# Mutating a nanobody against a Fic family protein

The target is a Fic family protein from Halobacteria.

Target sequence: MIENIREYIEESNKIEGVHEEQAVENSLAAWQYLQGKERLTHEVIRQAHLRIMERRQPDIAGEYRDCRVYVGGHVPPEPEQVKQLMTELLGAANRPETPVDALRWHVRFEKIHPFADGNGRVGRMLYWWHCRQIGVTPILFRAMDREGYYGLFRGGDASAD

Starting nanobody, numbered sequentially rather than by an antibody scheme: QVKLEESGGGLVQAGRSLRLSCAASEHSENIFLTGWFRQAPGKERESVAVITTGGGPKSYADSVKGRFTISRDNAKKTLYLQMNSLKPEDTAVYYCAAFYFDVDASDSWGQGTQVTVSS

Co-folded model of the target and the binder:
């Protein structure tokens, strides 16, 4: 189990260049909300995002994006595809059963990139949530190791072209 | 898929150390995670230690934290497991594995190397 969720949140925020205490409090609220959930749904994921983002970016908080986005080294799906791709990811066949599954799910989430911003913080939190369901301690992605972590999302790009 | 070959297993007295190696046949940019797994007689295979492709983030089973260290040498295409303070409970076949970004790609597993820890 996660012994120090605050440390995980602080490192996750630092990866995104977010350092203020209010952002940590917002992420703690999202984590607490998730603790009562037995499965992830569109609404659960949107509500986690809402709690993380609403104070700083109320115009996007809790809503899947309606715009194209460009993320270092790849082009995420068109906005019209986001809900269907998330529906597939949330399907019972894709529920993680091992630590490797949880991490692969996280990579797929980030490649879909369903929100206009805040995908990293929400996605890492969902990864921690899956690890809790499985009963394993998640990898702590530290800001000092950010380049190695981002490599997870650049992988497969050579095989894509 | 890459071929994985483990070495370094054997019979060792409790309290001693072993170092396992896993040589990969080639480098693959499609691998996101590599690791060591083990299976004791009559038990299911369990994760021992994993490391992401970049070599920074790592994770260990609680039963081996502080005793085992996973590392990799990308130039030699080799994954290592340093096992210190070995206990009889560590007796198992140890497998090297590689996991791919593509969910449809089959995981790569080595043939396994036996580690036996005697009292």
């Amino acid at each position: 189990m996660i012994e120090n969720i605050r440390e995980y949140i602080e490192e996750s925020n630092k990866i995104e260049g977010v350092h203020e205490e209010q952002a940590v409090e917002n992420s703690l609220a999202a984590w607490q909300y998730l603790q009562g959930k037995e499965r992830l749904t569109h609404e659960v994921i949107r509500q986690a995002h809402l709690r993380i983002m609403e104070r700083r970016q109320p115009d996007i908080a809790g809503e899947y994006r309606d715009c194209r986005v460009y993320v270092g080294g790849h082009v995420p799906p068109e906005p019209e595809q986001v809900k269907q791709l998330m529906t597939e990811l949330l399907g019972a066949a894709n529920r993680p059963e091992t630590p490797v599954d949880a991490l692969r799910w996280h990579v797929r989430f980030e490649k879909i990139h369903p929100f206009a911003d805040g995908n990293g913080r929400v996605g890492r939190m969902l990864y921690w949530w899956h690890c809790r369901q499985i009963g394993v301690t998640p990898i702590l992605f530290r800001a000092m190791d950010r380049e190695g972590y981002y490599g997870l999302f650049r992988g497969g790009d050579a095989s894509a072209d | 898929q890459v071929k994985l070959e483990e070495s370094g297993g054997g019979l060792v007295q409790a309290g001693r150390s072993l170092r396992l190696s896993c040589a990969a046949s080639e480098h693959s940019e499609n691998i996101f995670l590599t690791g060591w797994f083990r299976q004791a007689p009559g038990k299911e295979r369990e994760s021992v230690a994993v490391i992401t492709t970049g070599g920074g983030p790592k994770s260990y089973a609680d039963s081996v934290k502080g005793r085992f260290t996973i590392s990799r040498d990308n130039a030699k295409k080799t994954l290592y497991l340093q096992m210190n303070s070995l206990k009889p409970e560590d007796t198992a076949v140890y497998y090297c594995a590689a996991f791919y970004f593509d969910v449809d790609a089959s995981d790569s597993w080595g043939q396994g190397t036996q580690v036996t820890v005697s009292s």

Every structure and binding effect here is a computed estimate, presumably reasonable but never measured.

## CDR1, CDR3 and the CDR2 flank

Is there any binding benefit from p.Phe32Leu/p.Phe99Leu? The binder's Phe32, in CDR1, rests against target Val100, Leu103, Arg104 and Leu152, while its Phe99, in CDR3, meets target Val100.

Prediction: None. The pair is a large liability, so the starting design remains the parent sequence, on which the next variant is built. No reliable binding arrangement emerges. Leucine is hydrophobic but may cover these target helices less well than a broad ring.

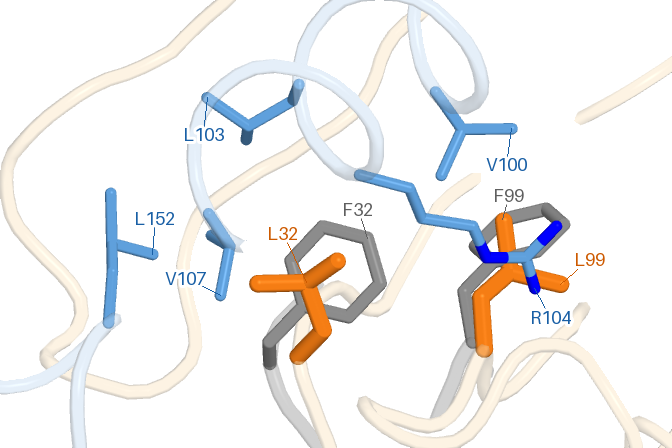
The p.Phe32Leu/p.Phe99Leu sites, with old side chains in gray, new ones in orange, and target Val100, Leu103, Arg104 and Leu152 in blue. Here and below, any dashes link polar atoms that lie close in one sampled model; the description keeps to bonds found in a majority of the models.

Before I put p.Ser106Phe on the order sheet, does it hurt binding? The binder's Ser106, in CDR3, has no consistent contact with the target.

Prediction: No, it's essentially neutral, and the parent sequence stays. The phenylalanine finds no lasting partner either, which suggests that added hydrophobic surface does little when out of the target's reach.

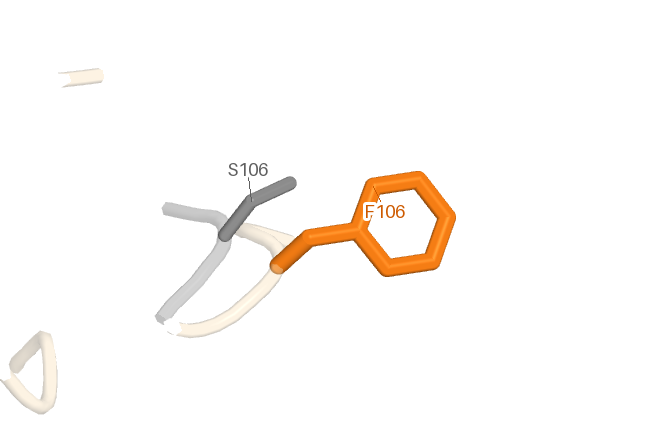
The p.Ser106Phe site, with no target residue near enough to draw.

What is your best estimate: does p.Ser59Phe strengthen, weaken or preserve binding? The binder's Ser59, in CDR2, lies against target Ile139.

Prediction: It preserves binding, by this estimate, and is not adopted. The binder shifts, and the new ring meets target Phe141 instead. Trading one contact for another may leave no net gain.

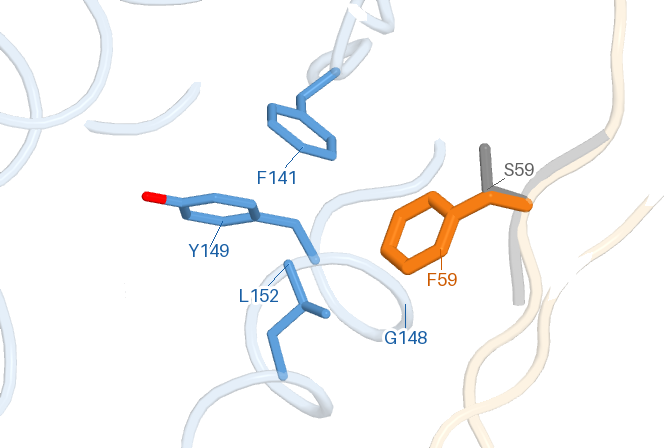
The p.Ser59Phe site near target Phe141, Gly148, Tyr149 and Leu152, with the old binder overlaid on the new pose.

Does binding gain anything from p.Phe99Asp/p.Phe101Ile? In the binder's CDR3, Phe99 contacts target Val100, and Phe101 contacts target Leu152 and Gly155.

Prediction: Nothing. The variant is far worse and is dropped. It cannot be placed on the target with confidence. A charge beside target Val100 is plausibly costly, although the two mutations cannot be judged separately.

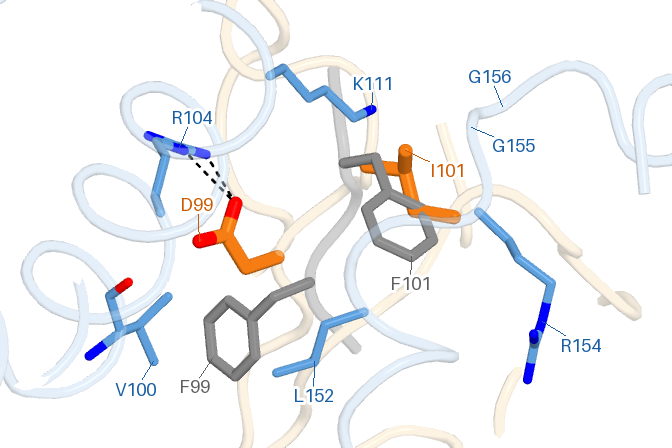
The p.Phe99Asp/p.Phe101Ile sites with target Val100, Arg104, Leu152 and Gly155.

Before I order p.Glu29Tyr, would it harm binding? The binder's Glu29, in CDR1, only grazes target Gly155 and Gly156.

Prediction: No, it comes out about even and is left aside. The tyrosine makes no stable contact, and binder Leu33 loses its packing against target Leu103. The side chain at position 29 seems to matter little.

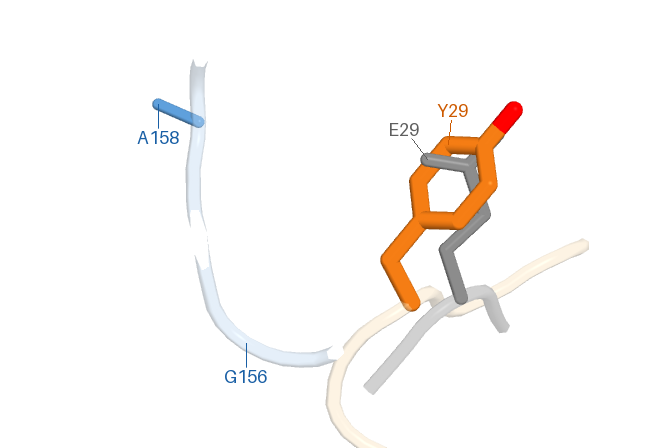
The p.Glu29Tyr site with target Gly156 and Ala158.

Would you expect p.Phe32Tyr to strengthen, weaken or preserve binding? The binder's Phe32 sits among target Val100, Leu103, Arg104 and Leu152.

Prediction: It weakens binding, by this estimate, so phenylalanine stays. The binder's placement becomes uncertain. Tyrosine adds only a hydroxyl, suggesting that this largely nonpolar patch lacks the room or a hydrogen-bond partner for it.

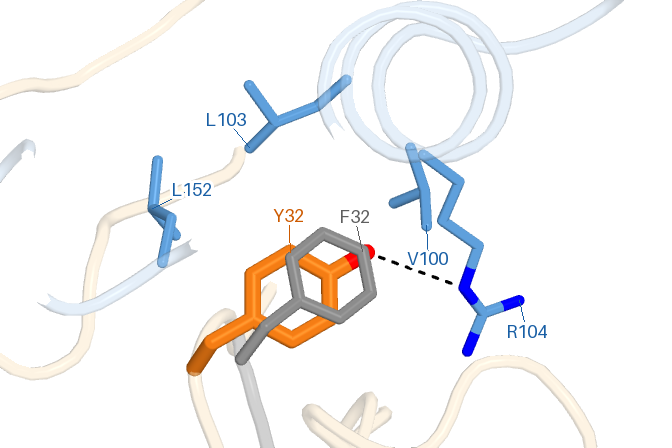
The p.Phe32Tyr site with target Val100, Leu103, Arg104 and Leu152.

Any binding benefit from p.Val50Met/p.Phe99Gln? The binder's Val50, in CDR2, brushes target Ile139, and its Phe99 leans on target Val100.

Prediction: None. This is a serious liability and is discarded. No dependable complex is modelled. Polar glutamine may be a poor partner for valine, though the longer methionine could also interfere.

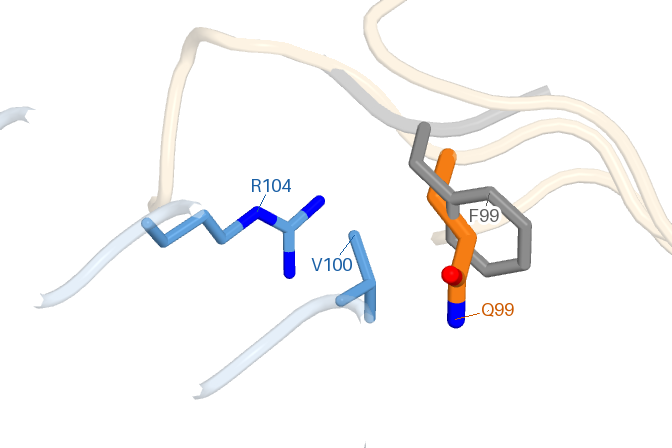
The p.Phe99Gln site with target Val100 and Arg104.

If p.Asn30Asp/p.Phe99Leu goes on the order sheet, will binding suffer? The binder's Asn30, in CDR1, just reaches target Gly156, while its Phe99 covers target Val100.

Prediction: Yes, severely, and the parent sequence stands. The bound arrangement is unresolved. Both variants with leucine at 99 fare badly, which hints that hydrophobicity alone is insufficient there, but each carries a second mutation.

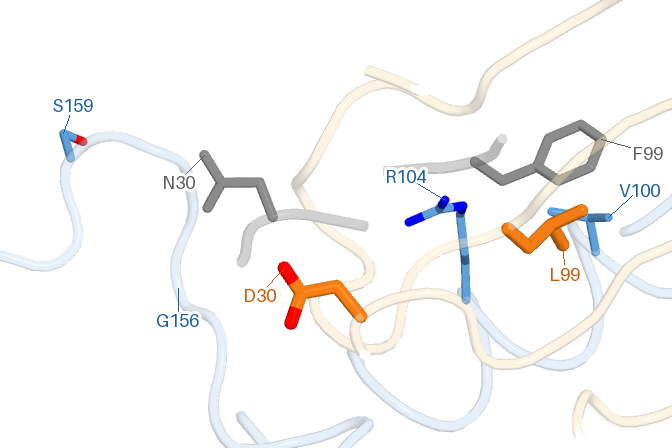
The p.Asn30Asp/p.Phe99Leu sites with target Val100, Arg104, Gly156 and Ser159.

Could you estimate whether p.Phe99Asn/p.Val103Glu strengthens, weakens or preserves binding? In CDR3, the binder's Phe99 touches target Val100, and the binder's Val103 touches target Arg104.

Prediction: It weakens binding, by this estimate, and is not kept. Glutamate could in principle pair with arginine, but no trustworthy pose supports that here. Replacing two nonpolar contacts with polar groups probably costs more than it returns.

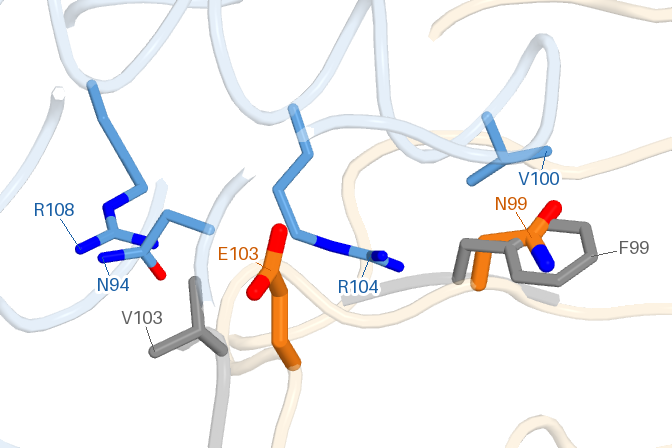
The p.Phe99Asn/p.Val103Glu sites with target Asn94, Val100, Arg104 and Arg108.

## CDR2 and its neighbouring loops

Is there a binding benefit from p.Pro57Ile/p.Phe101Leu? The binder's Pro57, in CDR2, rests on target Phe141, and its Phe101 on target Leu152 and Gly155.

Prediction: Yes, a large predicted benefit, and this variant becomes the parent sequence. Binder Ile57 keeps target Phe141 and adds Gly148 and Tyr149, while binder Leu101 settles against target Val107 instead of the ring's former partners. Both aliphatic side chains may fit their nonpolar surroundings better, but neither is tested alone.

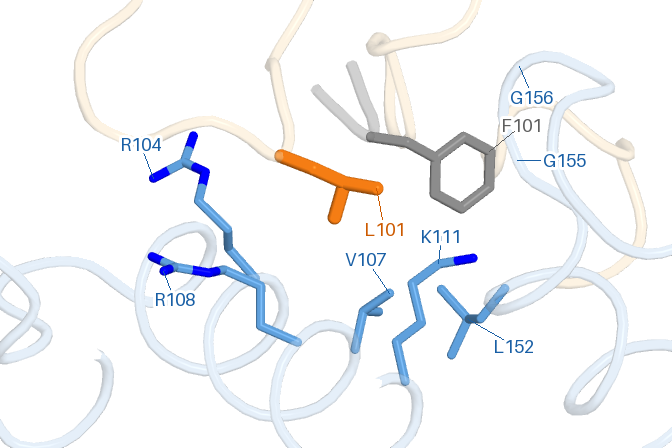
The p.Phe101Leu site with target Val107, Lys111, Leu152 and Gly155.

Before I order p.Ile31Asn/p.Phe99Trp, tell me: does it hurt binding? The binder's Ile31, in CDR1, shares a backbone-to-backbone hydrogen bond with target Gly156, and its Phe99 still meets target Val100.

Prediction: Yes, binding suffers greatly, and neither mutation is retained. The binder finds no convincing position. Tryptophan may be too bulky, and asparagine could unsettle CDR1 even though it offers the same backbone groups.

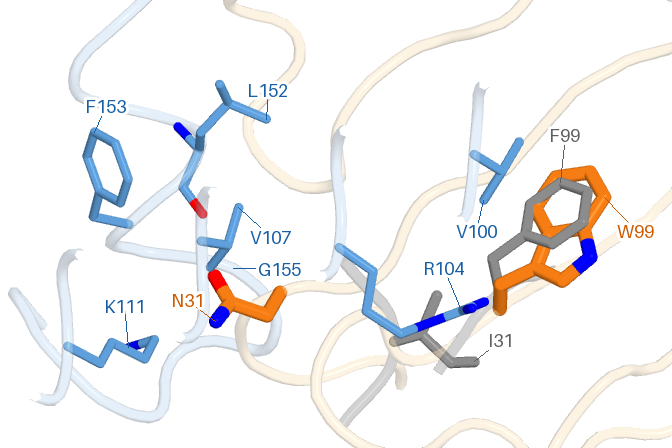
The p.Ile31Asn/p.Phe99Trp variant overlaid on the earlier pose, with target Val100, Arg104, Leu152 and Gly155.

By your best estimate, does p.Gly54Phe strengthen, weaken or preserve binding? The binder's Gly54, in CDR2, makes no persistent target contact.

Prediction: It strengthens binding, by this estimate, and joins the parent sequence. The new ring lies on target Gly151 and Gly155. Glycines leave the backbone exposed, probably offering a surface that a flat ring can cover closely.

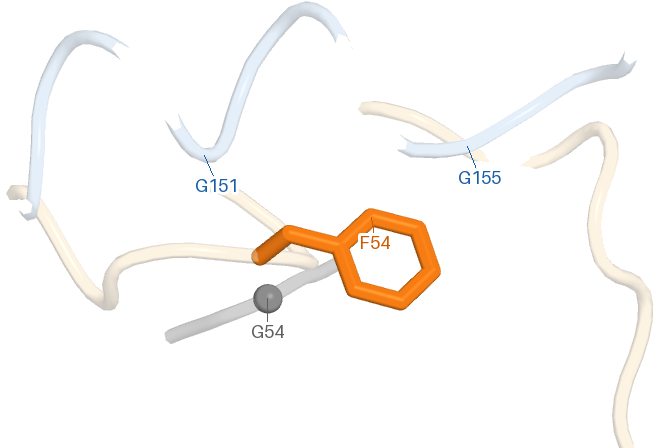
The p.Gly54Phe site with target Gly151 and Gly155.

Does p.Thr52Leu/p.Ser59Thr bring any binding benefit? In the binder's CDR2, Thr52 contacts target Leu152 and Ser59 contacts target Ile139.

Prediction: None. It's a major liability and is rejected. Both new residues keep the same partners, while binder Leu33 loses target Leu103. That loss also accompanies the neutral p.Glu29Tyr, so the contacts do not explain so large a drop.

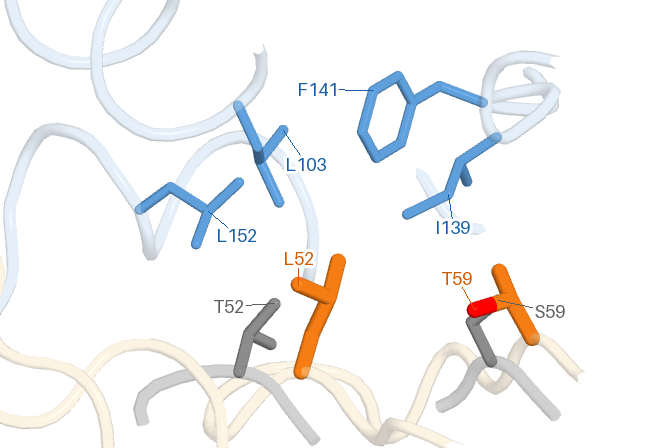
The p.Thr52Leu/p.Ser59Thr sites with target Leu103, Ile139, Phe141 and Leu152.

## CDR3 and the surrounding hydrophobic contacts

Before p.Asp104Ser goes on order, does it damage binding? The binder's Asp104, in CDR3, has no regular partner on the target.

Prediction: No, it's essentially neutral, and aspartate stays. Serine does not engage the target either, so the negative charge here appears dispensable.

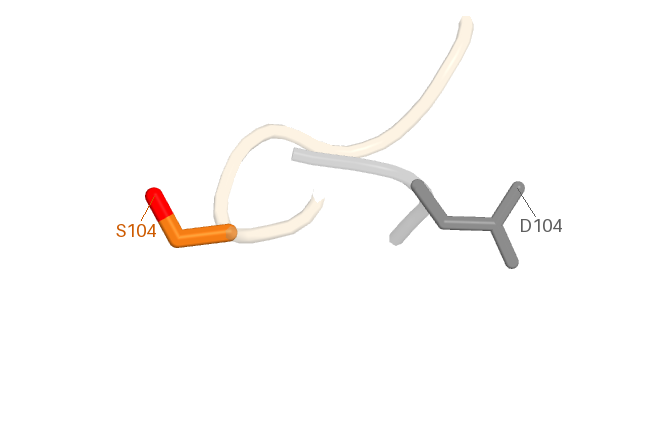
The p.Asp104Ser site, with the old binder overlaid on the new pose and no target residue close enough to show.

Is p.Phe54Gly/p.Tyr100Phe likely to strengthen, weaken or preserve binding? The binder's Phe54 covers target Gly151 and Gly155, and its Tyr100, in CDR3, makes a backbone hydrogen bond to target Arg104.

Prediction: It weakens binding, by this estimate, and the parent sequence holds. Binder Phe100 keeps the hydrogen bond and binder Ile57 gains target Ile139, but position 54 loses its contacts. The missing ring is the likelier cause, since adding it alone is favourable.

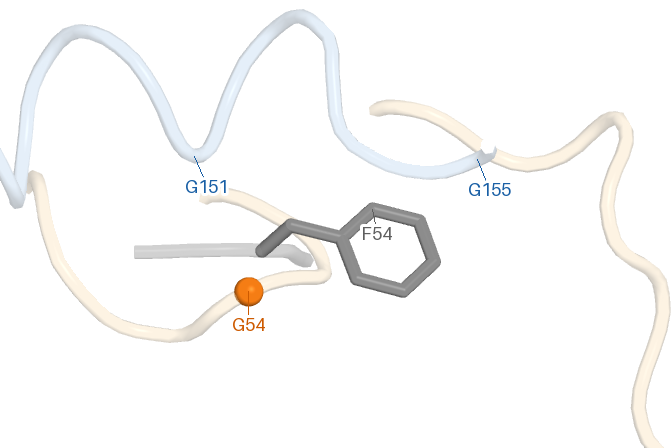
The p.Phe54Gly site with target Gly151 and Gly155.

Any gain in binding from p.Phe99Asp/p.Asp104Tyr? The binder's Phe99 sits on target Val100, whereas its Asp104 has no sustained contact.

Prediction: None. The variant is much worse and goes no further. Its position on the target is uncertain. Aspartate facing a nonpolar valine is again the suspect, though tolerance of serine at binder position 104 does not guarantee tolerance of tyrosine.

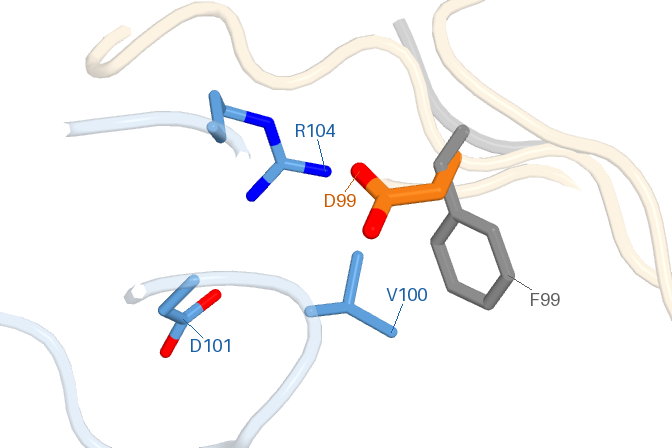
The p.Phe99Asp site overlaid on the earlier pose, with target Val100, Asp101 and Arg104.

Before I add p.Phe32Leu/p.Leu33Val to the order, does it hurt binding? In the binder's CDR1, Phe32 now contacts target Leu103 and Arg104, and Leu33 contacts target Val100 and Leu103.

Prediction: Yes, binding suffers heavily, so both original residues stay. Binder Leu32 keeps the same partners, but Val33 loses target Val100 and only skims target Leu103. Two smaller side chains probably leave this helix loosely packed.

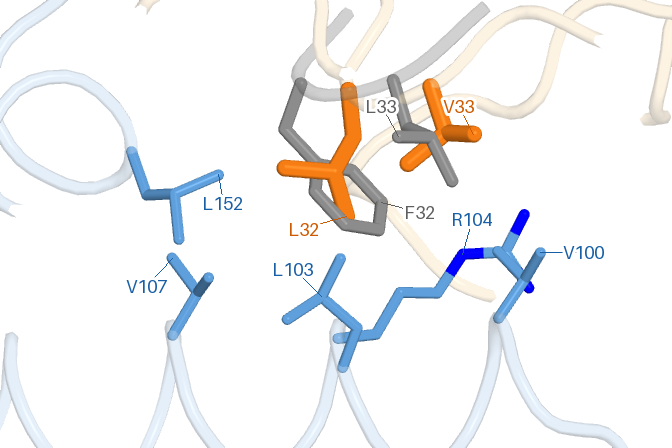
The p.Phe32Leu/p.Leu33Val sites with target Val100, Leu103 and Arg104.

What is your estimate for p.Ile57Tyr/p.Phe99Val: stronger, weaker or preserved binding? The binder's Ile57 touches target Phe141, Gly148 and Tyr149, and its Phe99 touches target Val100.

Prediction: Far weaker, by this estimate, and the parent sequence is unchanged. Binder Tyr57 keeps those partners, adds target Ile139 and Leu152, and hydrogen-bonds to the backbone of target Asp145 and Tyr149. Binder Val99 still meets target Val100, binder Phe32 gains target Val107, and binder Leu33 loses target Leu103. Extra contacts need not mean a better design: losing the ring at 99 may outweigh them, or the tyrosine may strain the fit.

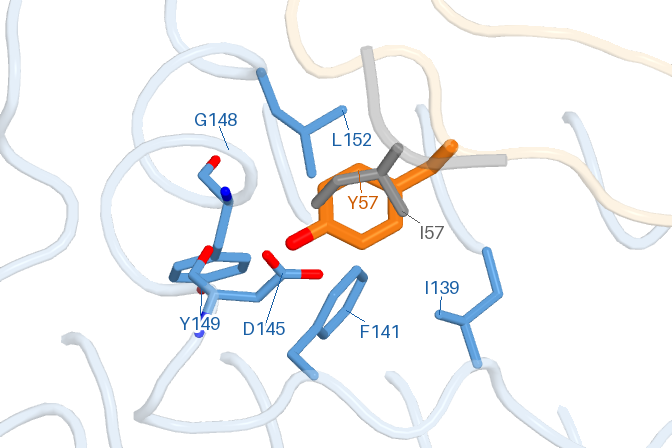
The p.Ile57Tyr site with target Ile139, Phe141, Asp145, Gly148, Tyr149 and Leu152.

## The whole interface

The best design carries p.Gly54Phe/p.Pro57Ile/p.Phe101Leu. It is predicted to be far better than the start, with a confidently modelled interface.

Final sequence: QVKLEESGGGLVQAGRSLRLSCAASEHSENIFLTGWFRQAPGKERESVAVITTFGGIKSYADSVKGRFTISRDNAKKTLYLQMNSLKPEDTAVYYCAAFYLDVDASDSWGQGTQVTVSS

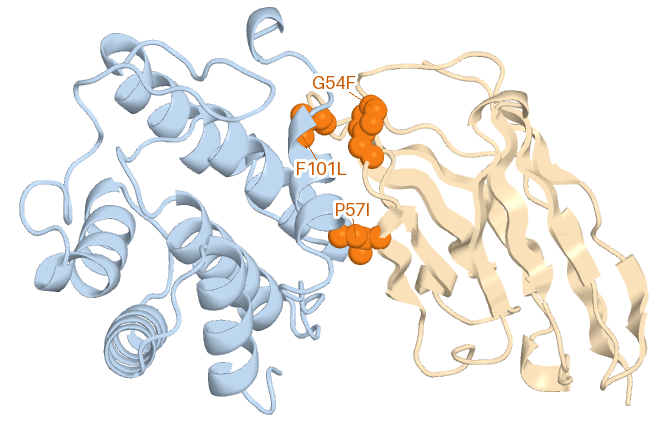
The final complex, with the target pale blue, the binder pale orange and the side chains that differ from the start as orange spheres.

What does this target want from a binder?

The predictions favour close hydrophobic packing on the target helix bearing Val100, Leu103 and Arg104, supplied by binder Phe32, Leu33 and Phe99. Even tyrosine is unfavourable at 32. Every variant replacing Phe99 does worse, although each includes another mutation. Target Arg104 also forms a salt bridge with binder Asp107, which is never varied, and a hydrogen bond with the backbone of binder Tyr100.

Around that core, they favour a ring at binder position 54 over target Gly151 and Gly155. They also favour two aliphatic binder residues, supported only as a pair: Ile57 against target Phe141, Gly148 and Tyr149, and Leu101 against target Val107 and Lys111.

The predictions argue against polar or charged residues at binder position 99, shrinking 32 and 33 together, and enlarging 52 and 59 together. The side chains tried at binder positions 29, 104 and 106 make no lasting target contact and bring no expected gain.